# Designing a minibinder for ribosomal RNA large subunit methyltransferase H

The target is ribosomal RNA large subunit methyltransferase H from a Clostridiales bacterium.

Target sequence: MSINIVCVGNLKEKFWKDAINEYSKRISAFAKISIFEVKESIYGMSDQEILKAKKEEALRLEKFKSQFNVALEIKGEEFTSEEFADKINSLMTRGTSSVSFFVGGSFGLDKVFSDSLNLKLSFSNFTFPHQLMRVILIEQIYRAFTIINGKTYHK

Starting binder sequence: GKEQVRRMDAEAKRLVRKFPPDLQRRFEALLDDVSDGFFAVPDDDVDAKENYSSAMMLALYFIKHAVRSGDNDQAEENLGTLRMILDGMPAQ

Folding the sequences together gives this model.
Amino acid sequence: MSINIVCVGNLKEKFWKDAINEYSKRISAFAKISIFEVKESIYGMSDQEILKAKKEEALRLEKFKSQFNVALEIKGEEFTSEEFADKINSLMTRGTSSVSFFVGGSFGLDKVFSDSLNLKLSFSNFTFPHQLMRVILIEQIYRAFTIINGKTYHK
Amino acid sequence: GKEQVRRMDAEAKRLVRKFPPDLQRRFEALLDDVSDGFFAVPDDDVDAKENYSSAMMLALYFIKHAVRSGDNDQAEENLGTLRMILDGMPAQ
Repeated sequence: MSINIVCVGNLKEKFWKDAINEYSKRISAFAKISIFEVKESIYGMSDQEILKAKKEEALRLEKFKSQFNVALEIKGEEFTSEEFADKINSLMTRGTSSVSFFVGGSFGLDKVFSDSLNLKLSFSNFTFPHQLMRVILIEQIYRAFTIINGKTYHK
Repeated sequence: GKEQVRRMDAEAKRLVRKFPPDLQRRFEALLDDVSDGFFAVPDDDVDAKENYSSAMMLALYFIKHAVRSGDNDQAEENLGTLRMILDGMPAQ
């Protein structure tokens, strides 16, 4: 199974990059993992400028859609680690070979784009900085594979 | 903000009481180090303030998940990651 994590903007701090790289290394024992960053659009702080930026970012994200596409959003469906693991396992068992997770920039994902995806996922009703959302996502993906493999070896 | 960090620290410290004593003590030390880092940074260093408050948010998130699952091995792994993140921050 291939896992794509597709993010708007670059990580700015080495310690966030290091956390991401560590979990990516651990996930690679279970799946092919790829992390993609698309350019953030920066105009201004008006509602219209923010909407324009998000729409342009969404256009850059479109080419990374795969067989099953997931948006990270506060208003998405909140899963326990066990429920998320069950979801990933179900996709694999049904023959899904590629999953793309989309993480918006500072202002989040465009609503039309996120509504077009297969699943909206939430890890908490807290608003997280976009860099933190990436760390939480990749840790939860790693956790899902450890749960799946723990069930396989656990008798 | 300052009040948010204090609330998260207090909530996290309540939750870690559910861990075995050694794990509780190590998480409390981490939470103190994150909090101390946050309050040591000048108020006008917005990026450094955000990095420390984000580390506190992440700690609370990992603690909540470990308590909910009852998985102390998960908590141990995540403590290691939190230490790596905090140690990578500029010294205060």

All structures and binding changes here are computational predictions, not experimental observations.

## The contact face of binder helices 3 and 4

What does Leu58Phe + Gln74Lys do to the starting binder, the first baseline? Binder Leu58, in helix 3, lies against target Leu132, Val135 and Ile136, and Gln74, in helix 4, against target Arg143.

Computed binding goes down, so the baseline stays. Phe58 keeps the same partners, but Lys74 only grazes Arg143, and binder Glu77 and Asn78 lose polar contacts. A positive side chain beside the arginine may be unwelcome, although the larger ring could also contribute.

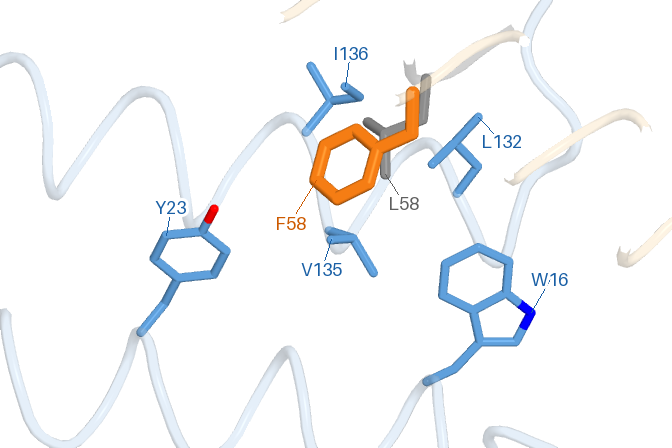
Leu58Phe near target Leu132, Val135 and Ile136, with the old side chain gray, the new one orange and target residues blue. In every panel, a dashed line is a polar contact in that particular model; the description keeps to bonds found in a majority of the models.

How does Ile85Val + Gly88Ser fare in helix 4? Binder Ile85 rests on target Trp16 and Ala19, while Gly88 hardly reaches target Phe15.

The pair is predicted to destabilize the complex and is dropped. Both new side chains touch Phe15, but position 85 loses Trp16 and Ala19. Valine, one carbon shorter, probably fills that hydrophobic site less well.

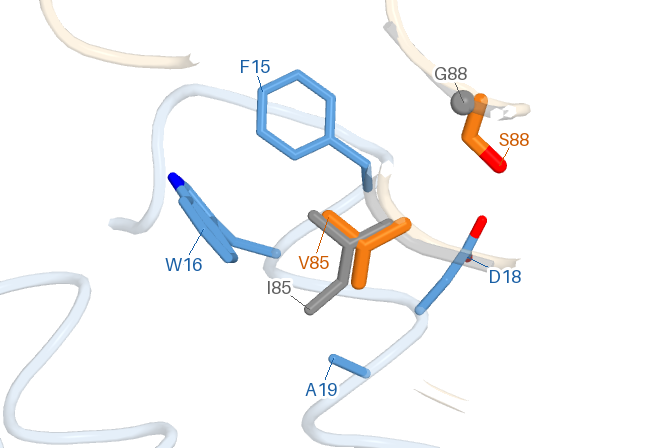
Ile85Val + Gly88Ser beside target Phe15, Trp16 and Ala19.

What follows from Ser53Ala + Ala66Asn? Neither of these binder residues in helix 3 has a steady target contact.

This trial is predicted to boost binding, and both replacements enter the baseline. Asn66 hydrogen-bonds to target Arg143, as binder Asn78 now does, while binder Glu77 gives up its salt bridge to it. Amide oxygens are good acceptors for arginine, which may explain the gain. Ala53 makes no steady contact but could help by favoring the helix.

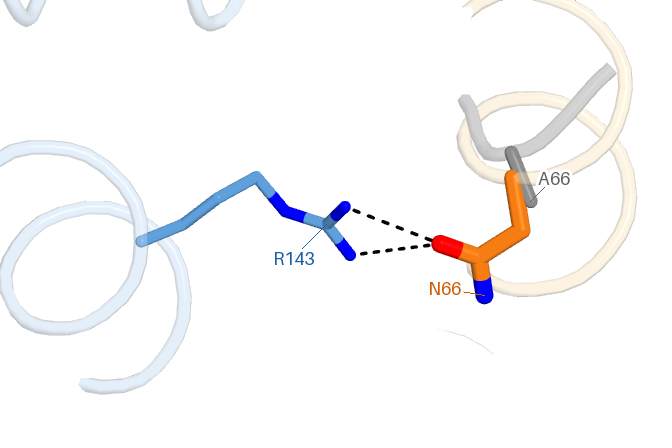
Ala66Asn beside target Arg143.

Does Leu58Ile + Met84Leu suit the interface? Binder Leu58 sits on target Leu132, Val135 and Ile136, and Met84, in helix 4, on target Ala19.

Computed binding goes down sharply, and neither replacement is kept. Ile58 trades Ile136 for target Trp16, and Leu84 trades Ala19 for target Asp18. Both remain hydrophobic, so shape is the likely problem: isoleucine branches closer to the backbone than leucine does.

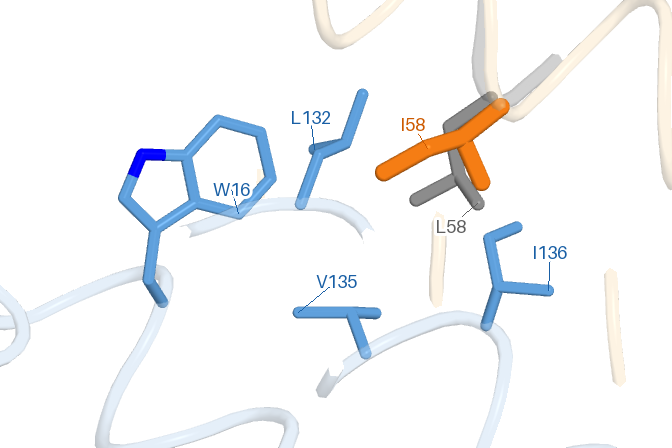
Leu58Ile among target Trp16, Leu132, Val135 and Ile136.

## Around target Arg143 and Phe15

What is the effect of Glu77Asp + Asn78Ile in helix 4? Binder Glu77 forms a salt bridge with target Arg26 and both touches and hydrogen-bonds to target Tyr142. Asn78 hydrogen-bonds to target Glu139 and Arg143.

The replacements are predicted to diminish binding and are discarded. Asp77 retains the salt bridge but loses Tyr142, and Ile78 only brushes its charged neighbors. The cost probably comes from shorter reach at 77, a side chain unable to hydrogen-bond at 78, or both.

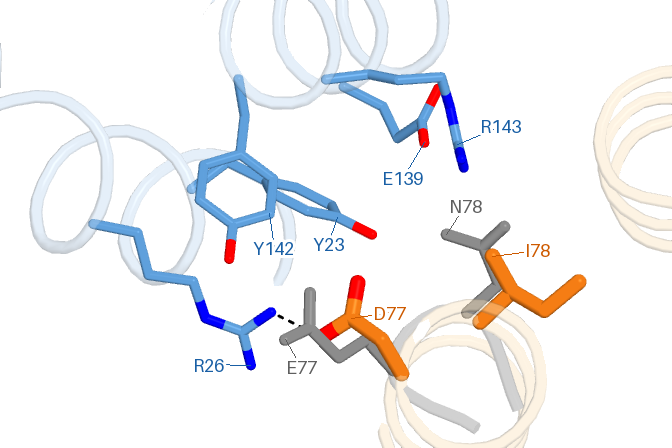
Glu77Asp + Asn78Ile near target Arg26, Glu139, Tyr142 and Arg143.

What happens with Asn66Tyr + Met89Asn? Binder Asn66 hydrogen-bonds to target Arg143, and Met89, in the loop after helix 4, leans on target Phe15.

Computed binding goes down, leaving the baseline in place. Tyr66 finds no steady partner, and Asn89 hydrogen-bonds to target Lys14 instead of covering Phe15. The binder also shifts, taking its Met57 and Leu58 off target Leu132. The two lost contacts may have helped hold it in position.

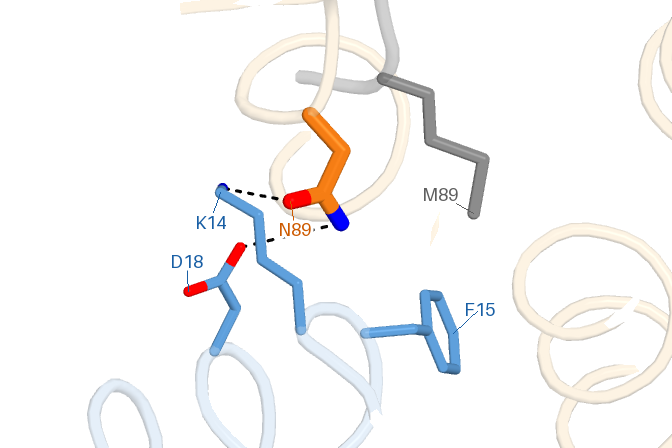
Met89Asn near target Lys14, Phe15 and Asp18, with the old binder laid onto the new pose.

Where does Gln74Val + Gly88Tyr lead? Binder Gln74 touches target Arg143 and hydrogen-bonds to target Thr146, while Gly88 just skims target Phe15.

The pair is predicted to destabilize the complex severely and is set aside. Val74 makes only glancing contacts, as does Tyr88 despite its bulk. Valine lacks glutamine's reach and amide, a plausible cause, but the tyrosine's share is unknown.

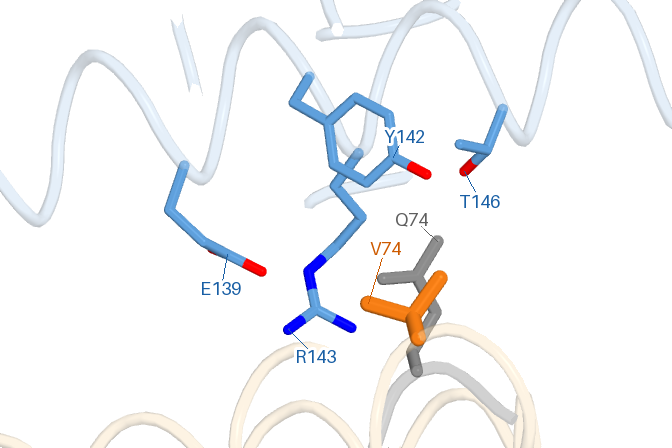
Gln74Val near target Glu139, Arg143 and Thr146.

## The middle of helix 3 and its helix 4 neighbors

How does the interface respond to Leu58Gln + Tyr61Ile? Binder Leu58 meets target Leu132, Val135 and Ile136. Tyr61 lies against target Phe123, Phe128 and Ile136 and hydrogen-bonds to target Gln140.

Computed binding goes down steeply, so the baseline holds. Gln58 loses Ile136, Ile61 loses Phe123 and Gln140, and binder Asn66 and Asn78 release target Arg143. An amide in a hydrophobic patch and the removal of a well-placed ring are both likely to be costly.

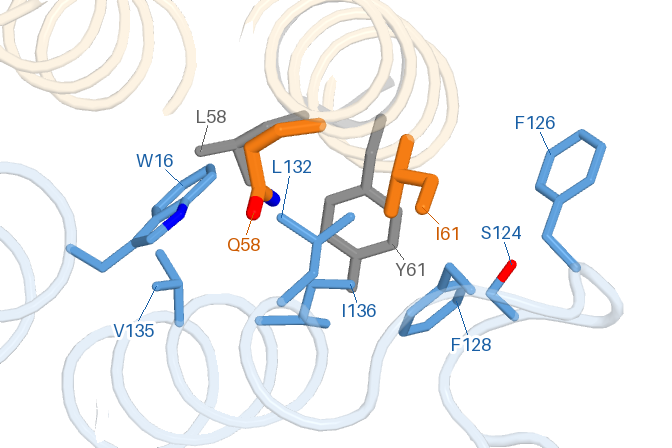
Leu58Gln + Tyr61Ile near target Phe128, Leu132, Val135 and Ile136.

What comes of Phe62Leu + Gly88Lys? Binder Phe62 rests against target Glu139, and Gly88 lies at the fringe of target Phe15.

This combination is predicted to diminish binding greatly and is not adopted. Leu62 still touches Glu139, and Lys88 forms a salt bridge with target Asp18 but comes close to the positive target Lys14. Binder Asn66 and Asn78 lose hydrogen bonds to the target, perhaps because the Phe62 ring supports that cluster.

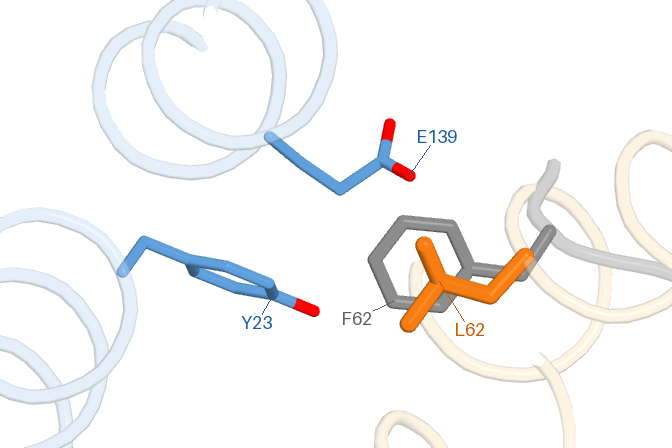
Phe62Leu near target Tyr23 and Glu139.

And His65Gln + Gly88Pro? Binder His65, in helix 3, lightly touches target Ser81 and Gln140, much as Gly88 does target Phe15.

Computed binding is essentially unchanged, as is the baseline. Gln65 hydrogen-bonds to Ser81 and Pro88 settles on Phe15. However, binder Asn51 loses its hydrogen bond to target Glu13, and binder Tyr61 leaves target Phe128, so gains and losses may cancel.

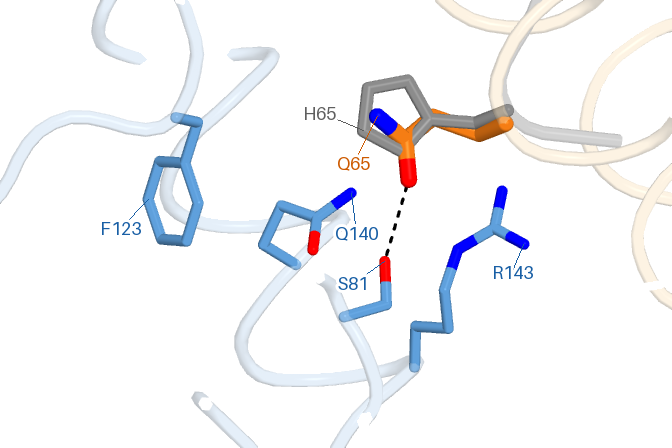
His65Gln near target Ser81 and Gln140.

What does Tyr61Arg + Ile85Leu bring? Binder Tyr61 contacts target Phe123, Phe128, Ile136 and Gln140, while Ile85 covers target Phe15, Trp16 and Ala19.

The trial is predicted to destabilize the complex and is not carried forward. Arg61 loses Phe128 and the Gln140 hydrogen bond, and Leu85 loses Ala19. Like isoleucine earlier, arginine seems to reproduce only part of tyrosine's fit. Leucine at 85, like valine, misses Ala19.

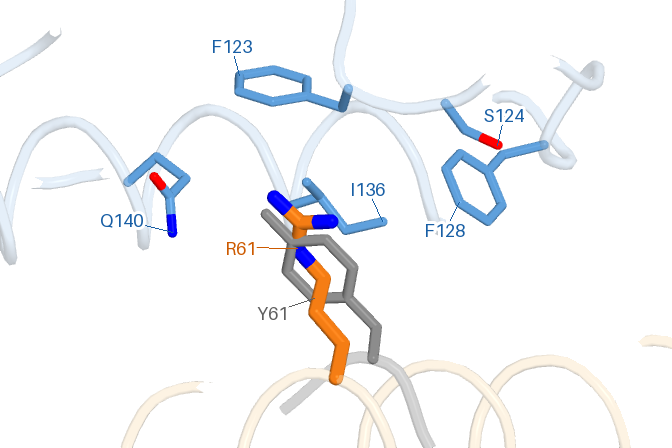
Tyr61Arg among target Phe123, Phe128, Ile136 and Gln140.

How about Asn66Gly + Met89Gln? Binder Asn66 holds target Arg143 by a hydrogen bond, and Met89 lies on target Phe15.

Computed binding goes down by a wide margin, and the pair is dropped. Gln89 still touches Phe15, though with a more polar side chain. Gly66 has no steady contact, and binder Asn78 also lets go of Arg143. Glycine's flexibility may weaken helix 3 as well.

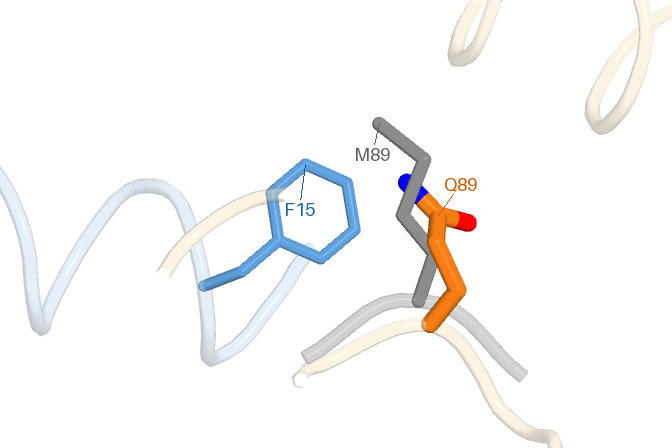
Met89Gln beside target Phe15.

What results from His65Thr + Thr81Val? Binder His65 barely reaches target Ser81 and Gln140. Binder Thr81, in helix 4, touches and hydrogen-bonds to target Tyr23.

These replacements are predicted to stabilize the complex, and both join the baseline. Thr65 lies against target Arg143, while Val81 gives up the hydrogen bond but contacts both Tyr23 and target Ala19. Exchanging a hydroxyl for a methyl plausibly suits that nonpolar spot, though the credit cannot be divided between the two.

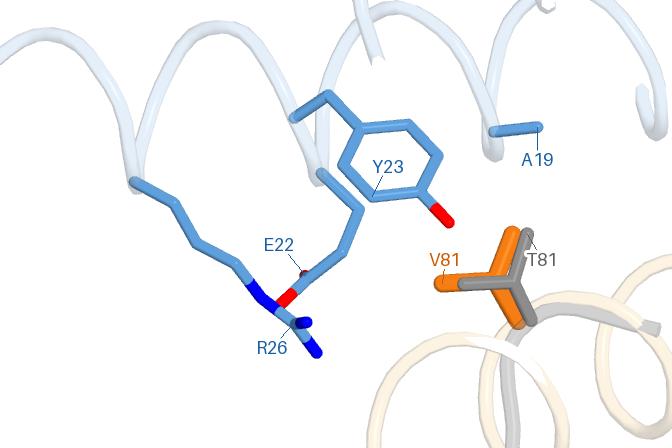
Thr81Val near target Ala19 and Tyr23.

## The charged rim and the helix 3 core

What does Asp73Glu + Asn78Asp do in helix 4? Binder Asp73 has no steady target partner, whereas Asn78 hydrogen-bonds to target Tyr23, Glu139 and Arg143.

Computed binding stays about level, so the baseline remains. Glu73 finds no partner either. Asp78 keeps the bond to Tyr23 and forms a salt bridge with Arg143, but sits close to the negative Glu139. Attraction and repulsion probably offset each other.

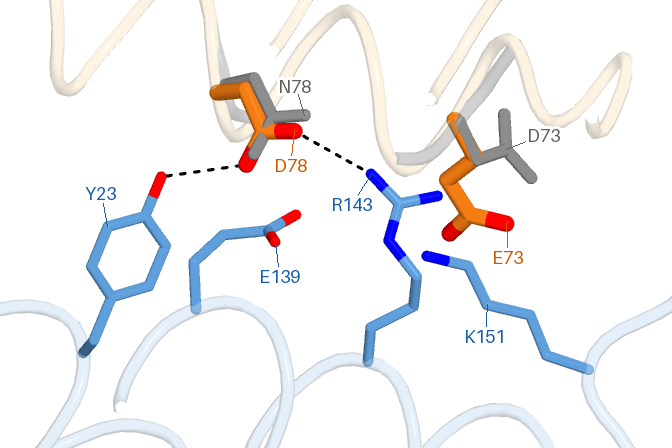
Asp73Glu + Asn78Asp near target Tyr23, Glu139 and Arg143.

What about Asp47Glu + Asn78Asp? Binder Asp47, in helix 3, grazes target Lys12, and Asn78 has the hydrogen bonds just described.

No real change in binding is predicted, and neither replacement is kept. Asp78 behaves as before. Glu47 forms a salt bridge with Lys12 but approaches the negative target Glu13, apparently another even trade.

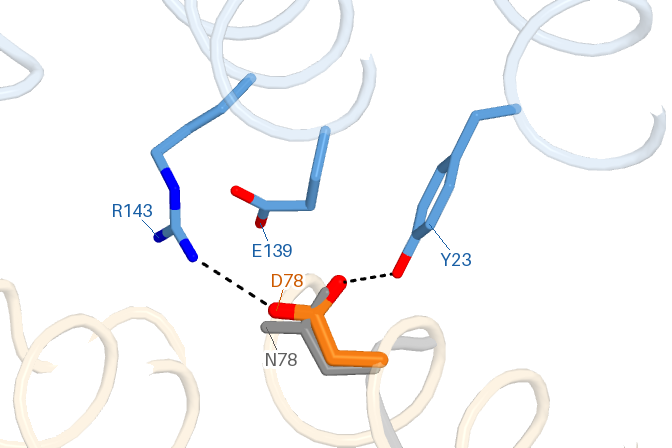
Asn78Asp among target Tyr23, Glu139 and Arg143.

How does Asp47Glu + Ser54Asp compare? In helix 3, binder Asp47 is marginally in touch with target Lys12, and Ser54 rests on target Trp16.

Computed binding holds roughly steady, and the baseline stands. Glu47 again nears target Glu13, this time without a salt bridge. Asp54 keeps Trp16, adds target Leu132 and hydrogen-bonds to target Gln131. Losses elsewhere, including binder Asn51's hydrogen bond to Trp16, may balance these gains.

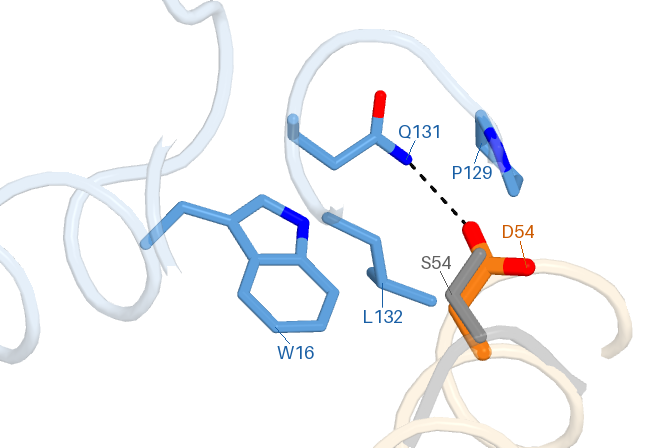
Ser54Asp near target Trp16, Gln131 and Leu132.

What changes with Phe62Trp + Met84Gln? Binder Phe62 lies against target Glu139, and Met84 now touches target Asp18 and Glu22.

The pair is predicted to leave stability much the same and is not retained. Trp62 adds target Tyr23 and Val135 and hydrogen-bonds to Glu139, while Gln84 has no steady contact. A gain from the larger ring could be masking a loss at 84, or both could be neutral.

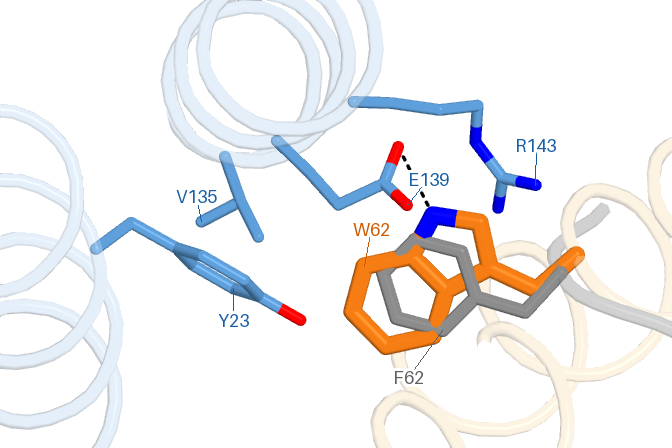
Phe62Trp near target Tyr23, Val135 and Glu139.

What is the result of Leu58Phe + Gln74Glu? Binder Leu58 sits on target Leu132 and Val135, and Gln74 against target Arg143.

This trial is predicted to diminish binding heavily and is discarded. Phe58 adds target Ile136 and Glu74 forms a salt bridge with Arg143, yet binder Asn66 loses that arginine, and binder Asn51 and Tyr61 lose target Trp16 and Phe123, respectively. Since the ring accompanies losses with either charge at 74, it may fit poorly, but the contacts do not settle the cause.

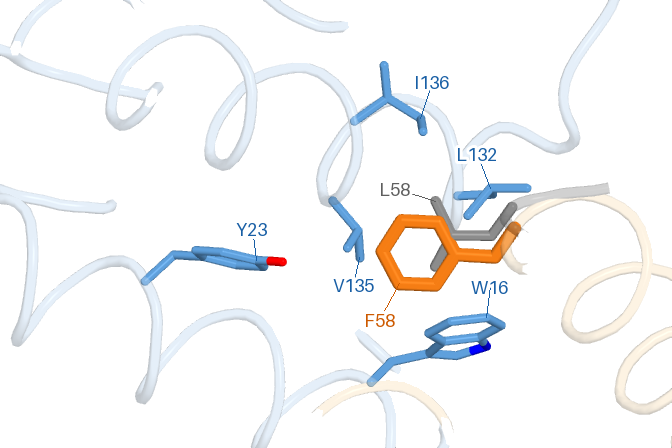
Leu58Phe near target Leu132, Val135 and Ile136.

## What the target wants from a binder

The best design carries Ser53Ala + His65Thr + Ala66Asn + Thr81Val. Its modelled interface is confident, and its computed binding is far above that of the starting binder.

Final binder sequence: GKEQVRRMDAEAKRLVRKFPPDLQRRFEALLDDVSDGFFAVPDDDVDAKENYASAMMLALYFIKTNVRSGDNDQAEENLGVLRMILDGMPAQ

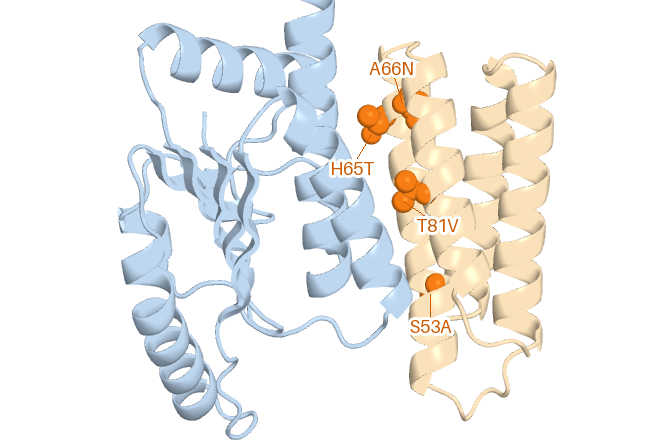
The final complex, with the target pale blue, the binder pale orange and side chains that differ from the start as orange spheres.

Because replacements come in pairs, preferences at single positions are inferences. The predictions favor a closely fitted hydrophobic core: binder Leu58 on target Leu132 and Val135, binder Tyr61 against target Phe123, Phe128 and Ile136, and an aromatic ring at 62 beside target Glu139. Along helix 4 and beyond, they favor nonpolar Val81, Ile85 and Met89 over target Tyr23, Ala19, Trp16 and Phe15. Binder Asn51 and Met57, never varied, add contacts around target Trp16 and Leu132.

Around target Arg143, the predictions favor neutral polar side chains: binder Thr65, Asn66, Gln74 and Asn78, with aspartate tolerated at 78. Binder Glu77 supplies the charge and reach for target Arg26 and Tyr142.

They argue against reshaping positions 58 and 85, removing the rings at 61 and 62, giving up the amides at 66 and 74, and making 78 nonpolar or 89 polar. Long or bulky side chains at 88 appear only in designs with much lower computed binding, and new salt bridges that also bring like charges together show no predicted benefit.